Scientist: The target is a CGCGG family rSAM-modified RiPP protein from Natrinema, possibly just one domain of it. Its sequence is: MTDDSGAESATRREHDASWSANLEGPEHAMDRDLIVEQSKDAIAQTAAGYHVNLVTHGDHGHPETYLWDELEAAFDDVRLEYVDRCGCGGHVTRVHVGGD

The starting design is a 79-residue minibinder: SYEAYRLYREYLRRIERIAREDGGVRLSSKFEPREARVVEFRVVATEKSYDEIDYLFDELYREMEKVPGFDVFAFVREN

A model of the two together, with the target as the first chain:
């Protein structure tokens, strides 16, 4: 049941710890939909009670403008926050995956 | 903070050992203790080493949760 819906997923396995997904590569700079797709994959692979930091390419601007509504529509039990990182160029959305 | 530096050095050494034993593994890292307060690792792994590094980074995240004021960005991808 592999392949072809196109893209590499954000990760190969469920993470039972908090972690970060790197969504600021050259392929992400050219494809905002890929960022959304891989963000959803990353959240789905994060165990309840942990968070994932979605580090998105800065060329698309602040992720609240294009990403956050998509994530909240796709997942009922997530809480999003913006993590301010001076000088990094990218943007960090921390997604807390619920299970309470 | 001393604990953040200690963890950074510990995990850097563990990844460097993996890279020494698996010549296809590449690593870059960053320890910024002052302004950003970040531990960062970026690894491109082989299929052989990917899972070990991926689990190692989960372990690092668990340890760094005990260190207030620092963020961790540890990334692994397969070549």
């Amino acid at each position: 049941m592999t392949d072809d819906s196109g893209a590499e997923s954000a990760t190969r396995r469920e993470h039972d710890a908090s972690w970060s997904a790197n969504l600021e590569g050259p392929e992400h700079a050219m494809d905002r939909d890929l960022i959304v797709e891989q963000s959803k994959d990353a959240i789905a692979q994060t165990a309840a009670g942990y968070h994932v930091n979605l580090v998105t390419h800065g060329d698309h601007g602040h992720p609240e403008t294009y990403l956050w509504d998509e994530l909240e529509a796709a997942f009922d039990d997530v809480r999003l926050e913006y993590v301010d990182r001076c000088g990094c160029g990218g943007h960090v959305t921390r997604v807390h995956v619920g299970g309470d | 903070s001393y604990e953040a530096y200690r963890l950074y050095r510990e995990y850097l050494r563990r990844i460097e050992r993996i890279a020494r034993e698996d010549g296809g593994v590449r690593l870059s890292s960053k320890f910024e203790p002052r302004e950003a307060r970040v531990v960062e690792f970026r690894v491109v792994a082989t299929e052989k080493s990917y899972d070990e590094i991926d689990y190692l980074f989960d372990e690092l995240y668990r340890e760094m949760e005990k260190v207030p004021g620092f963020d961790v960005f540890a990334f692994v991808r397969e070549n």

How does it sit on the target?

Colleague: The structures, and every effect on binding, are computed predictions rather than measurements. The binder's second helix runs along a loop near the target's N terminus. Binder Y50 packs against target R12, while binder D54, Y55 and D58 gather around target R13. Further along, binder Y61 meets target S18, W19 and S20.

The binder's third strand covers the target's strands, with F73 against target N53, V55 and V92, and F75 over target S20, A21, N22 and V55. Salt bridges join binder R42 to target E24, binder D71 to target R94, and binder E78 to target R12.

Scientist: Taking that as the parent sequence, what does R77→L do?

Colleague: It gives a large predicted loss, with no reliable placement of the binder. R77, on the binder's third strand, has no lasting contact with the target, so the contacts don't explain this. A hydrophobic leucine may disturb the strand or its surroundings.

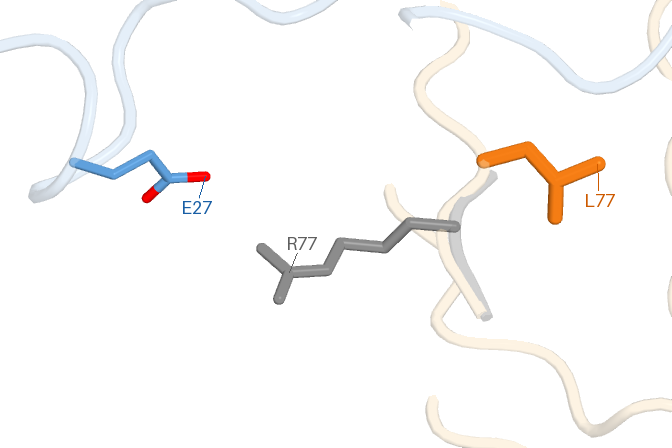
R77→L near target E27, with the variant overlaid on the parent's pose, the old side chain in gray, the new one in orange and target residues in blue. Only one of the repeated predictions is pictured each time, with dashes for its possible hydrogen bonds; the text goes by what most predictions agree on, which may be fewer bonds.

Scientist: What about E63→R?

Colleague: It is predicted to be tolerated, with essentially no change. Neither side chain engages the target from this spot on the binder's second helix, which probably explains why reversing the charge matters so little. The parent stays.

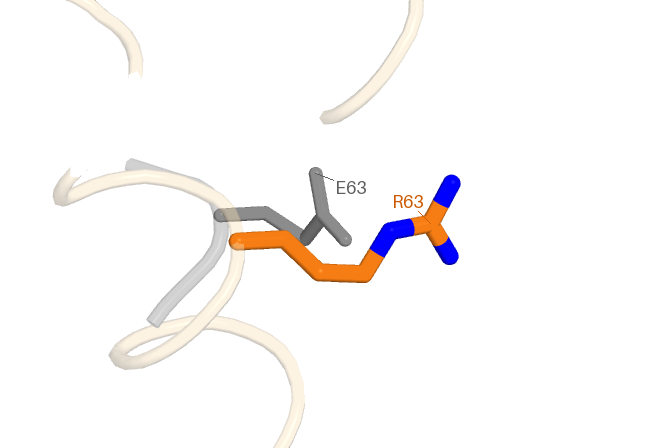
E63→R, with no target residue near enough to draw.

Scientist: And Y61→H + E63→R + F70→W + N79→Q?

Colleague: Predicted affinity rises, and this becomes the parent sequence. Of these binder positions, only 61 touches the target. Histidine keeps the packing against target S18 and W19 and a hydrogen bond to S20, though tyrosine's bond to the S20 backbone goes. Elsewhere, binder E47 gains a salt bridge to target R12, and binder E65 settles against target H51. Histidine is a plausible contributor, but this trial cannot divide the credit.

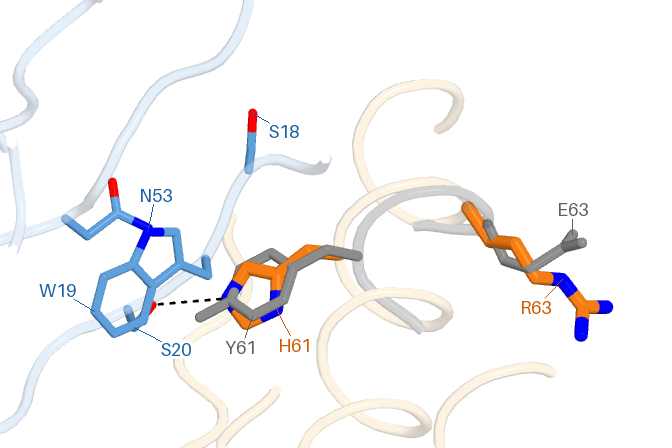
Y61→H and E63→R, with target S18, W19, S20 and N53.

Scientist: How does L60→F fare?

Colleague: It underperforms in silico. Neither residue at this position on the binder's second helix holds a target contact, yet the new interactions of binder E47 and E65 disappear. The bulkier ring may shift how the helix packs within the binder.

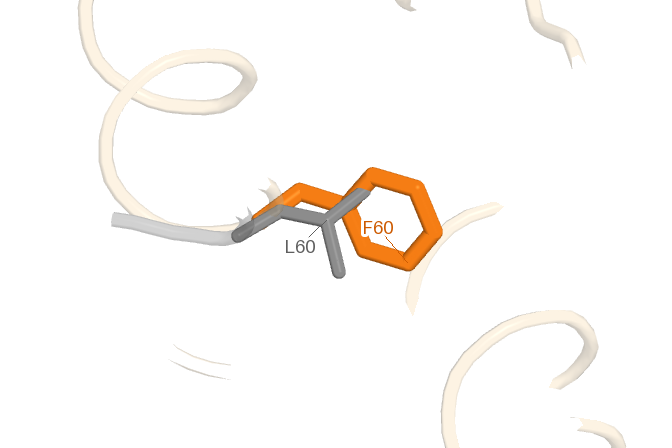
L60→F, with no target residue within drawing distance.

Scientist: What happens with Y55→S?

Colleague: That is a predicted loss. Binder Y55 lies against target R13, whereas serine hardly reaches it, and binder E65 also leaves target H51. An aromatic ring offers arginine a broad surface to rest on, which serine probably cannot replace.

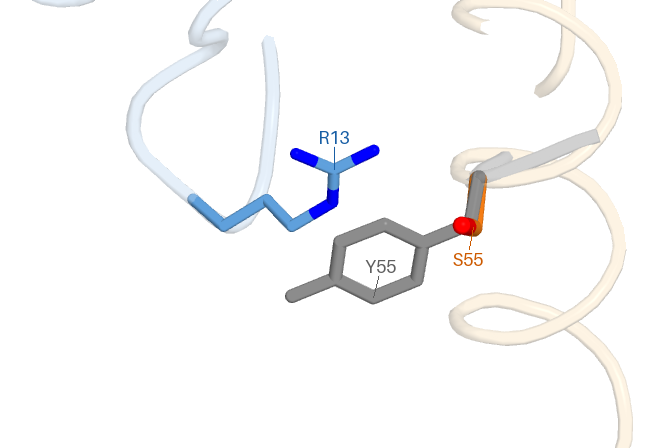
Y55→S beside target R13.

Scientist: Take E35→T + Y50→H + D58→N + E65→D.

Colleague: Predicted affinity falls sharply, and no dependable complex emerges. In the parent, binder D58 forms a salt bridge with target R13 and a hydrogen bond with H15; asparagine removes its charge. Binder Y50 packs against target R12, and binder E65 reaches target S18 and H51, so smaller replacements could hurt there too. Binder E35, in a loop, has no stable contact. No single mutation can be blamed.

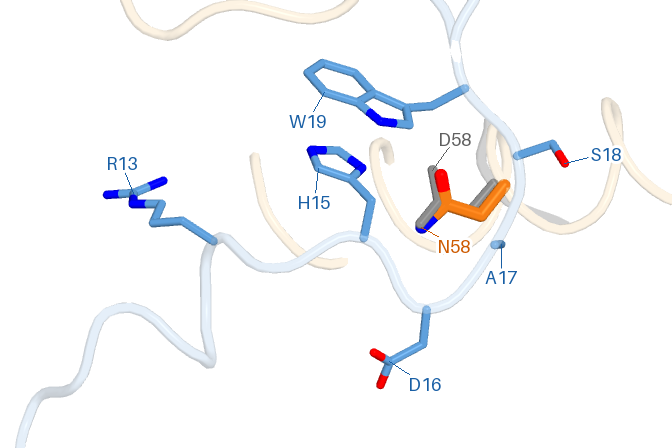
D58→N with target R13, H15, D16, A17, S18 and W19.

Scientist: What does H61→L give?

Colleague: A large predicted loss. Leucine still packs against target S18 and W19 but cannot hydrogen-bond to S20. Binder R42 and F73 pick up contacts with target C88 and V83, respectively, while binder R62, E65 and F75 lose theirs with target A17, H51 and A21. This serine-lined patch seems to want more than hydrophobic bulk.

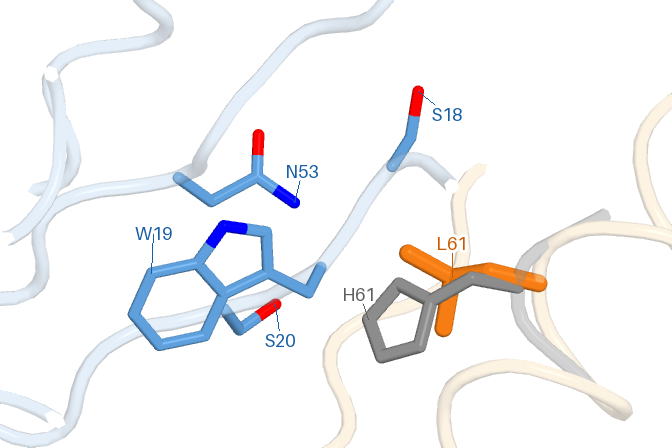
H61→L with target S18, W19, S20 and N53.

Scientist: How about R42→Q + Y50→W + V72→A + F75→Y?

Colleague: The set is predicted to be very damaging, leaving the binder's position uncertain. Glutamine cannot keep binder R42's salt bridge to target E24. Tryptophan enlarges the ring beside target R12, and tyrosine adds a hydroxyl where binder F75 covers target S20 through N22 and V55. Binder V72 only grazes target S20 and N53. Any of these changes could contribute.

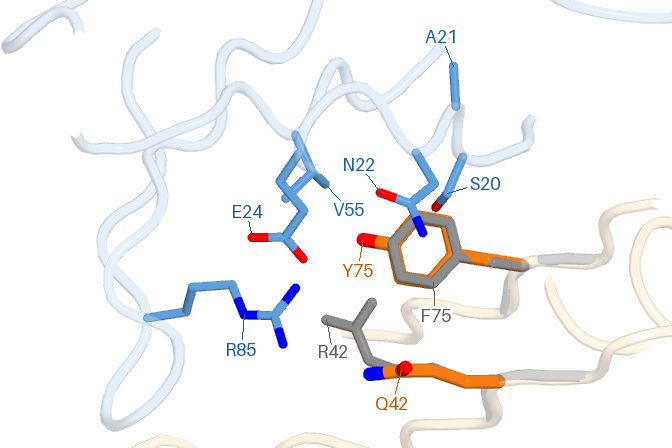
F75→Y and R42→Q, overlaid on the parent's pose, with target S20, A21, N22, E24, V55 and R85.

Scientist: And R62→A?

Colleague: It is predicted to boost binding and is carried into the parent sequence. Binder R62 packs against target A17, while alanine makes no lasting contact, so the contacts don't account for the gain. Alanine may steady the binder's second helix, or it may help to remove a positive charge from a face that meets target arginines.

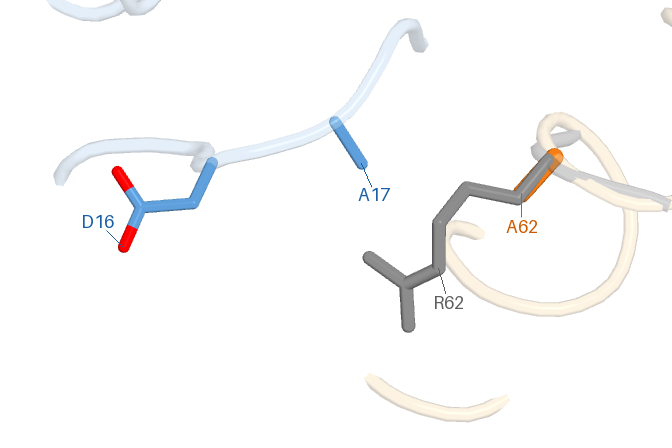
R62→A near target D16 and A17.

Scientist: What is the result of H61→Y?

Colleague: Predicted affinity drops steeply. Tyrosine packs against target S18, W19 and S20, hydrogen-bonds to S20 and regains the bond to its backbone, so a shortage of contacts is not the problem. Taken with the leucine result, this suggests that binder position 61 suits a ring that is both compact and polar.

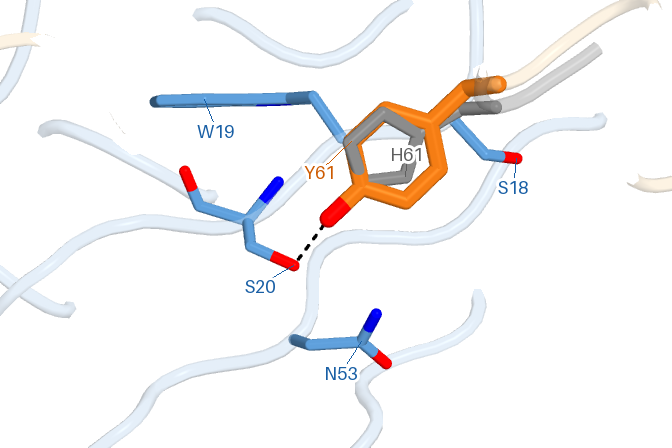
H61→Y with target S18, W19, S20 and N53.

Scientist: Where does Y55→R come out?

Colleague: It is predicted to diminish binding. The binder's new arginine still packs against target R13, but it brings two positive charges together. Repulsion, along with the loss of the aromatic surface, is a likely cause.

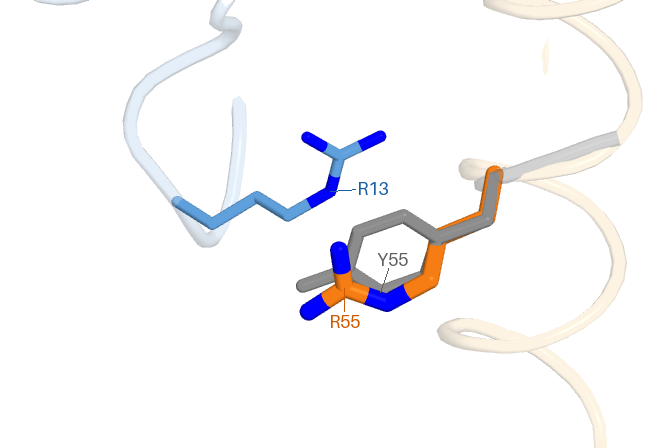
Y55→R beside target R13.

Scientist: Consider E35→T + Y50→Q + D54→E + F73→Y.

Colleague: That combination underperforms badly in silico. Binder Q50 still meets target R12, binder Y73 still meets target N53 and V92, and binder position 35 loses only a glancing touch with target C86. The longer binder E54 keeps the salt bridge to target R13 but trades the backbone hydrogen bond there for bonds to target T11 and the R12 backbone. Meanwhile, binder Y55 loses target R13 and binder E78 loses target R12. The grip on this loop appears rearranged, though the responsible mutation is not isolated.

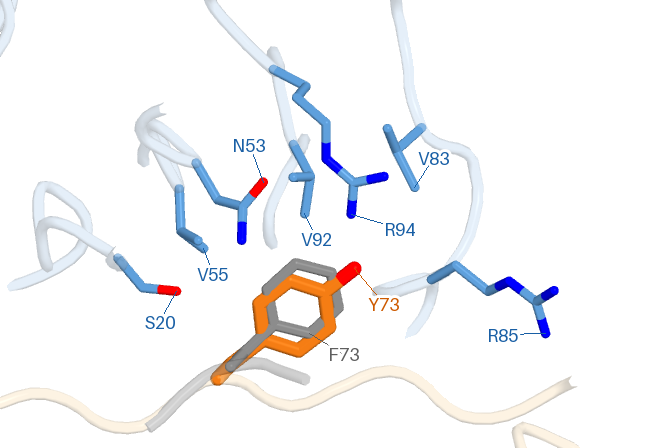
F73→Y with target S20, N53, V55, V83, R85, V92 and R94.

Scientist: What about Y55→T?

Colleague: It brings a large predicted loss. Like serine, threonine at binder position 55 only brushes target R13. Its branched side chain is also poorly suited to a helix, which might explain the deeper fall. All three replacements are consistent with a preference for an uncharged aromatic ring here.

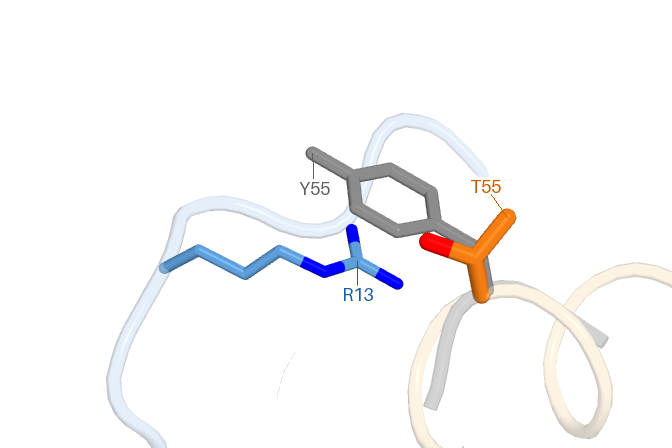
Y55→T beside target R13.

Scientist: How does F75→M do?

Colleague: It is predicted to be advantageous and joins the parent sequence. Methionine covers the same target residues as phenylalanine, S20, A21, N22 and V55, and binder D51 gains a salt bridge to target R12 elsewhere. A flexible hydrophobic chain may fit this strand surface better than a rigid ring, letting the binder settle slightly differently.

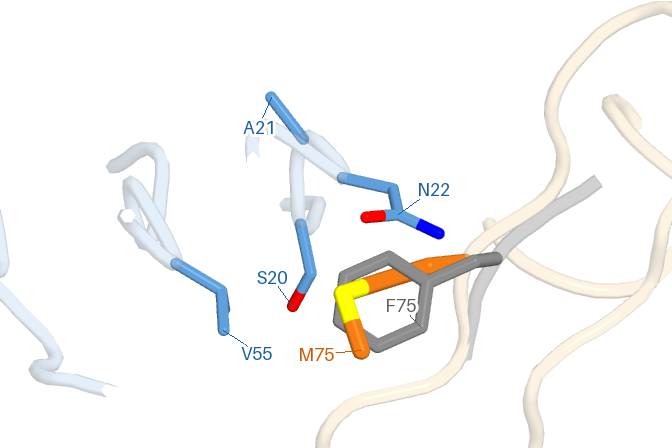
F75→M with target S20, A21, N22 and V55.

Scientist: And Y55→R + H61→Q + W70→F + M75→F?

Colleague: Predicted affinity falls a long way. Binder R55 again puts like charge beside target R13. Binder Q61 keeps target S18 but loses both W19 and the hydrogen bond to S20. Binder position 70 stays out of contact, and F75 covers the same patch as methionine. The single trials at 55 and 75 already disfavor those two choices, but the shares here are unknown.

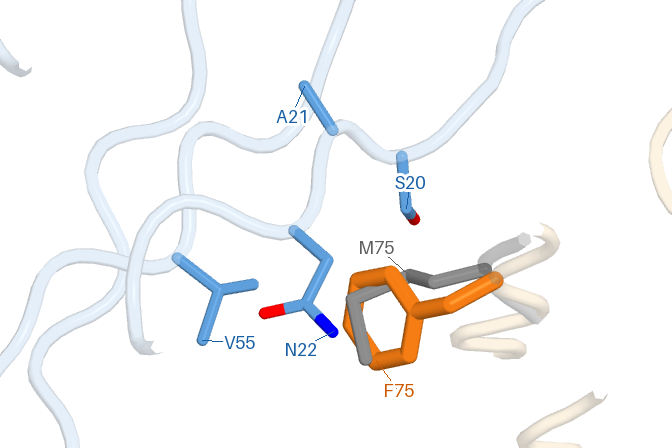
M75→F with target S20, A21, N22 and V55.

Scientist: What comes of K30→R + H61→Y + A62→R + M75→F?

Colleague: It is predicted to diminish binding greatly. Position 30, on the binder's first strand, just skims target G87 either way. Binder Y61 regains its bond to the target S20 backbone, and binder F75 keeps the same partners. Binder R62 packs against target A17 and forms a salt bridge with D16, although binder D58 now sits near that same negative residue. The mutations at 61, 62 and 75 each restore a residue disfavored in a single comparison, and the added bonds evidently don't compensate.

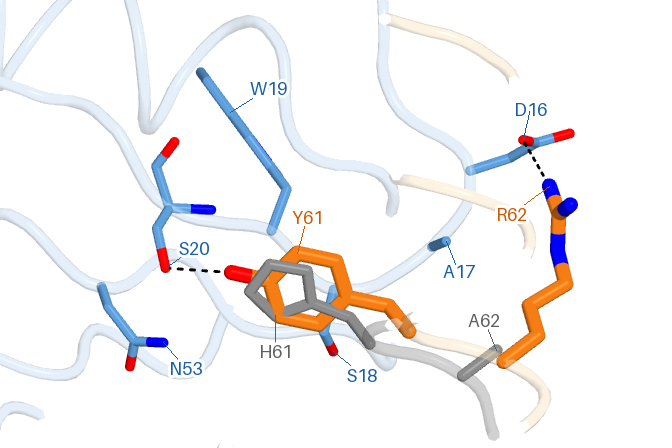
H61→Y and A62→R with target D16, A17, S18, W19, S20 and N53.

Scientist: What does Y50→D do?

Colleague: It causes a large predicted loss, and the binder has no convincing placement. Aspartate might seem a natural partner for target R12, but binder E47, D51 and E78 already pair with it. Binder Y50 probably supplies packing that another short acid cannot, and extra negative charge may crowd the site.

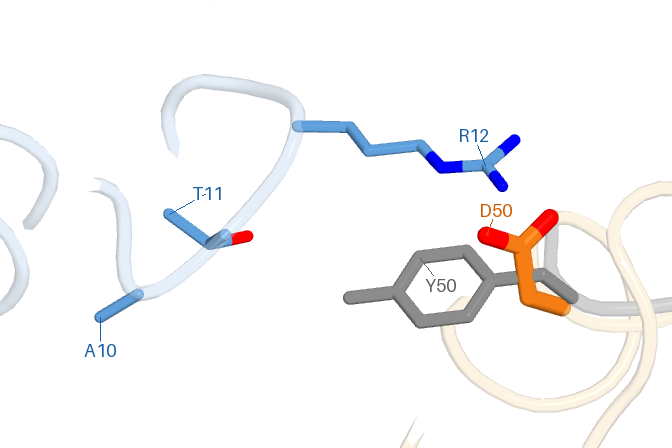
Y50→D, overlaid on the parent's pose, with target A10, T11 and R12.

Scientist: Which design comes out best overall?

Colleague: The one carrying Y61→H + R62→A + E63→R + F70→W + F75→M + N79→Q. It far outperforms the starting design in silico, and its interface is predicted with confidence. Its sequence is: SYEAYRLYREYLRRIERIAREDGGVRLSSKFEPREARVVEFRVVATEKSYDEIDYLFDELHARMEKVPGWDVFAMVREQ

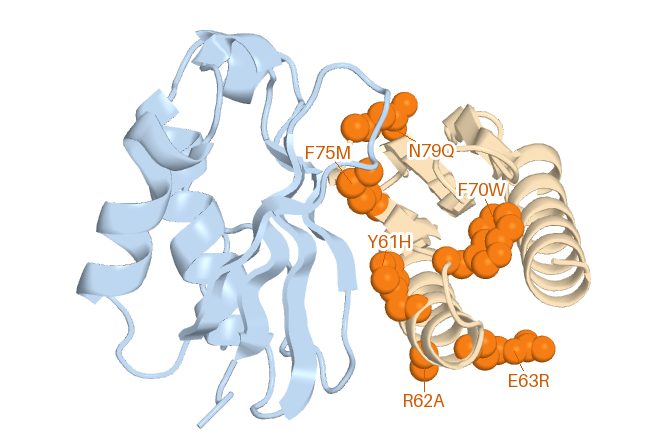
The final complex, with the target in pale blue, the binder in pale orange and side chains that differ from the start as orange spheres.

Scientist: So what does this target want from a binder?

Colleague: The predictions favor both acids and aromatic rings around the target's loop arginines. Binder E47, D51 and E78 pair with target R12 while Y50 packs against it; binder D54 and D58 pair with target R13 while Y55 packs against it. At binder position 61 they favor compact, polar histidine for target S18 through S20, with alanine over arginine at 62.

Over the target's strands, they favor flexible methionine at binder position 75, alongside F73. Binder R42 pairs with target E24, and binder D71 with target R85 and R94, though neither these nor F73 is tested alone.

The changes to avoid are aspartate at binder position 50, small or positive residues at 55, and leucine or tyrosine at 61. Even away from direct contact, the predictions favor keeping binder L60 and R77. An added hydrogen bond or salt bridge does not by itself mean better predicted binding.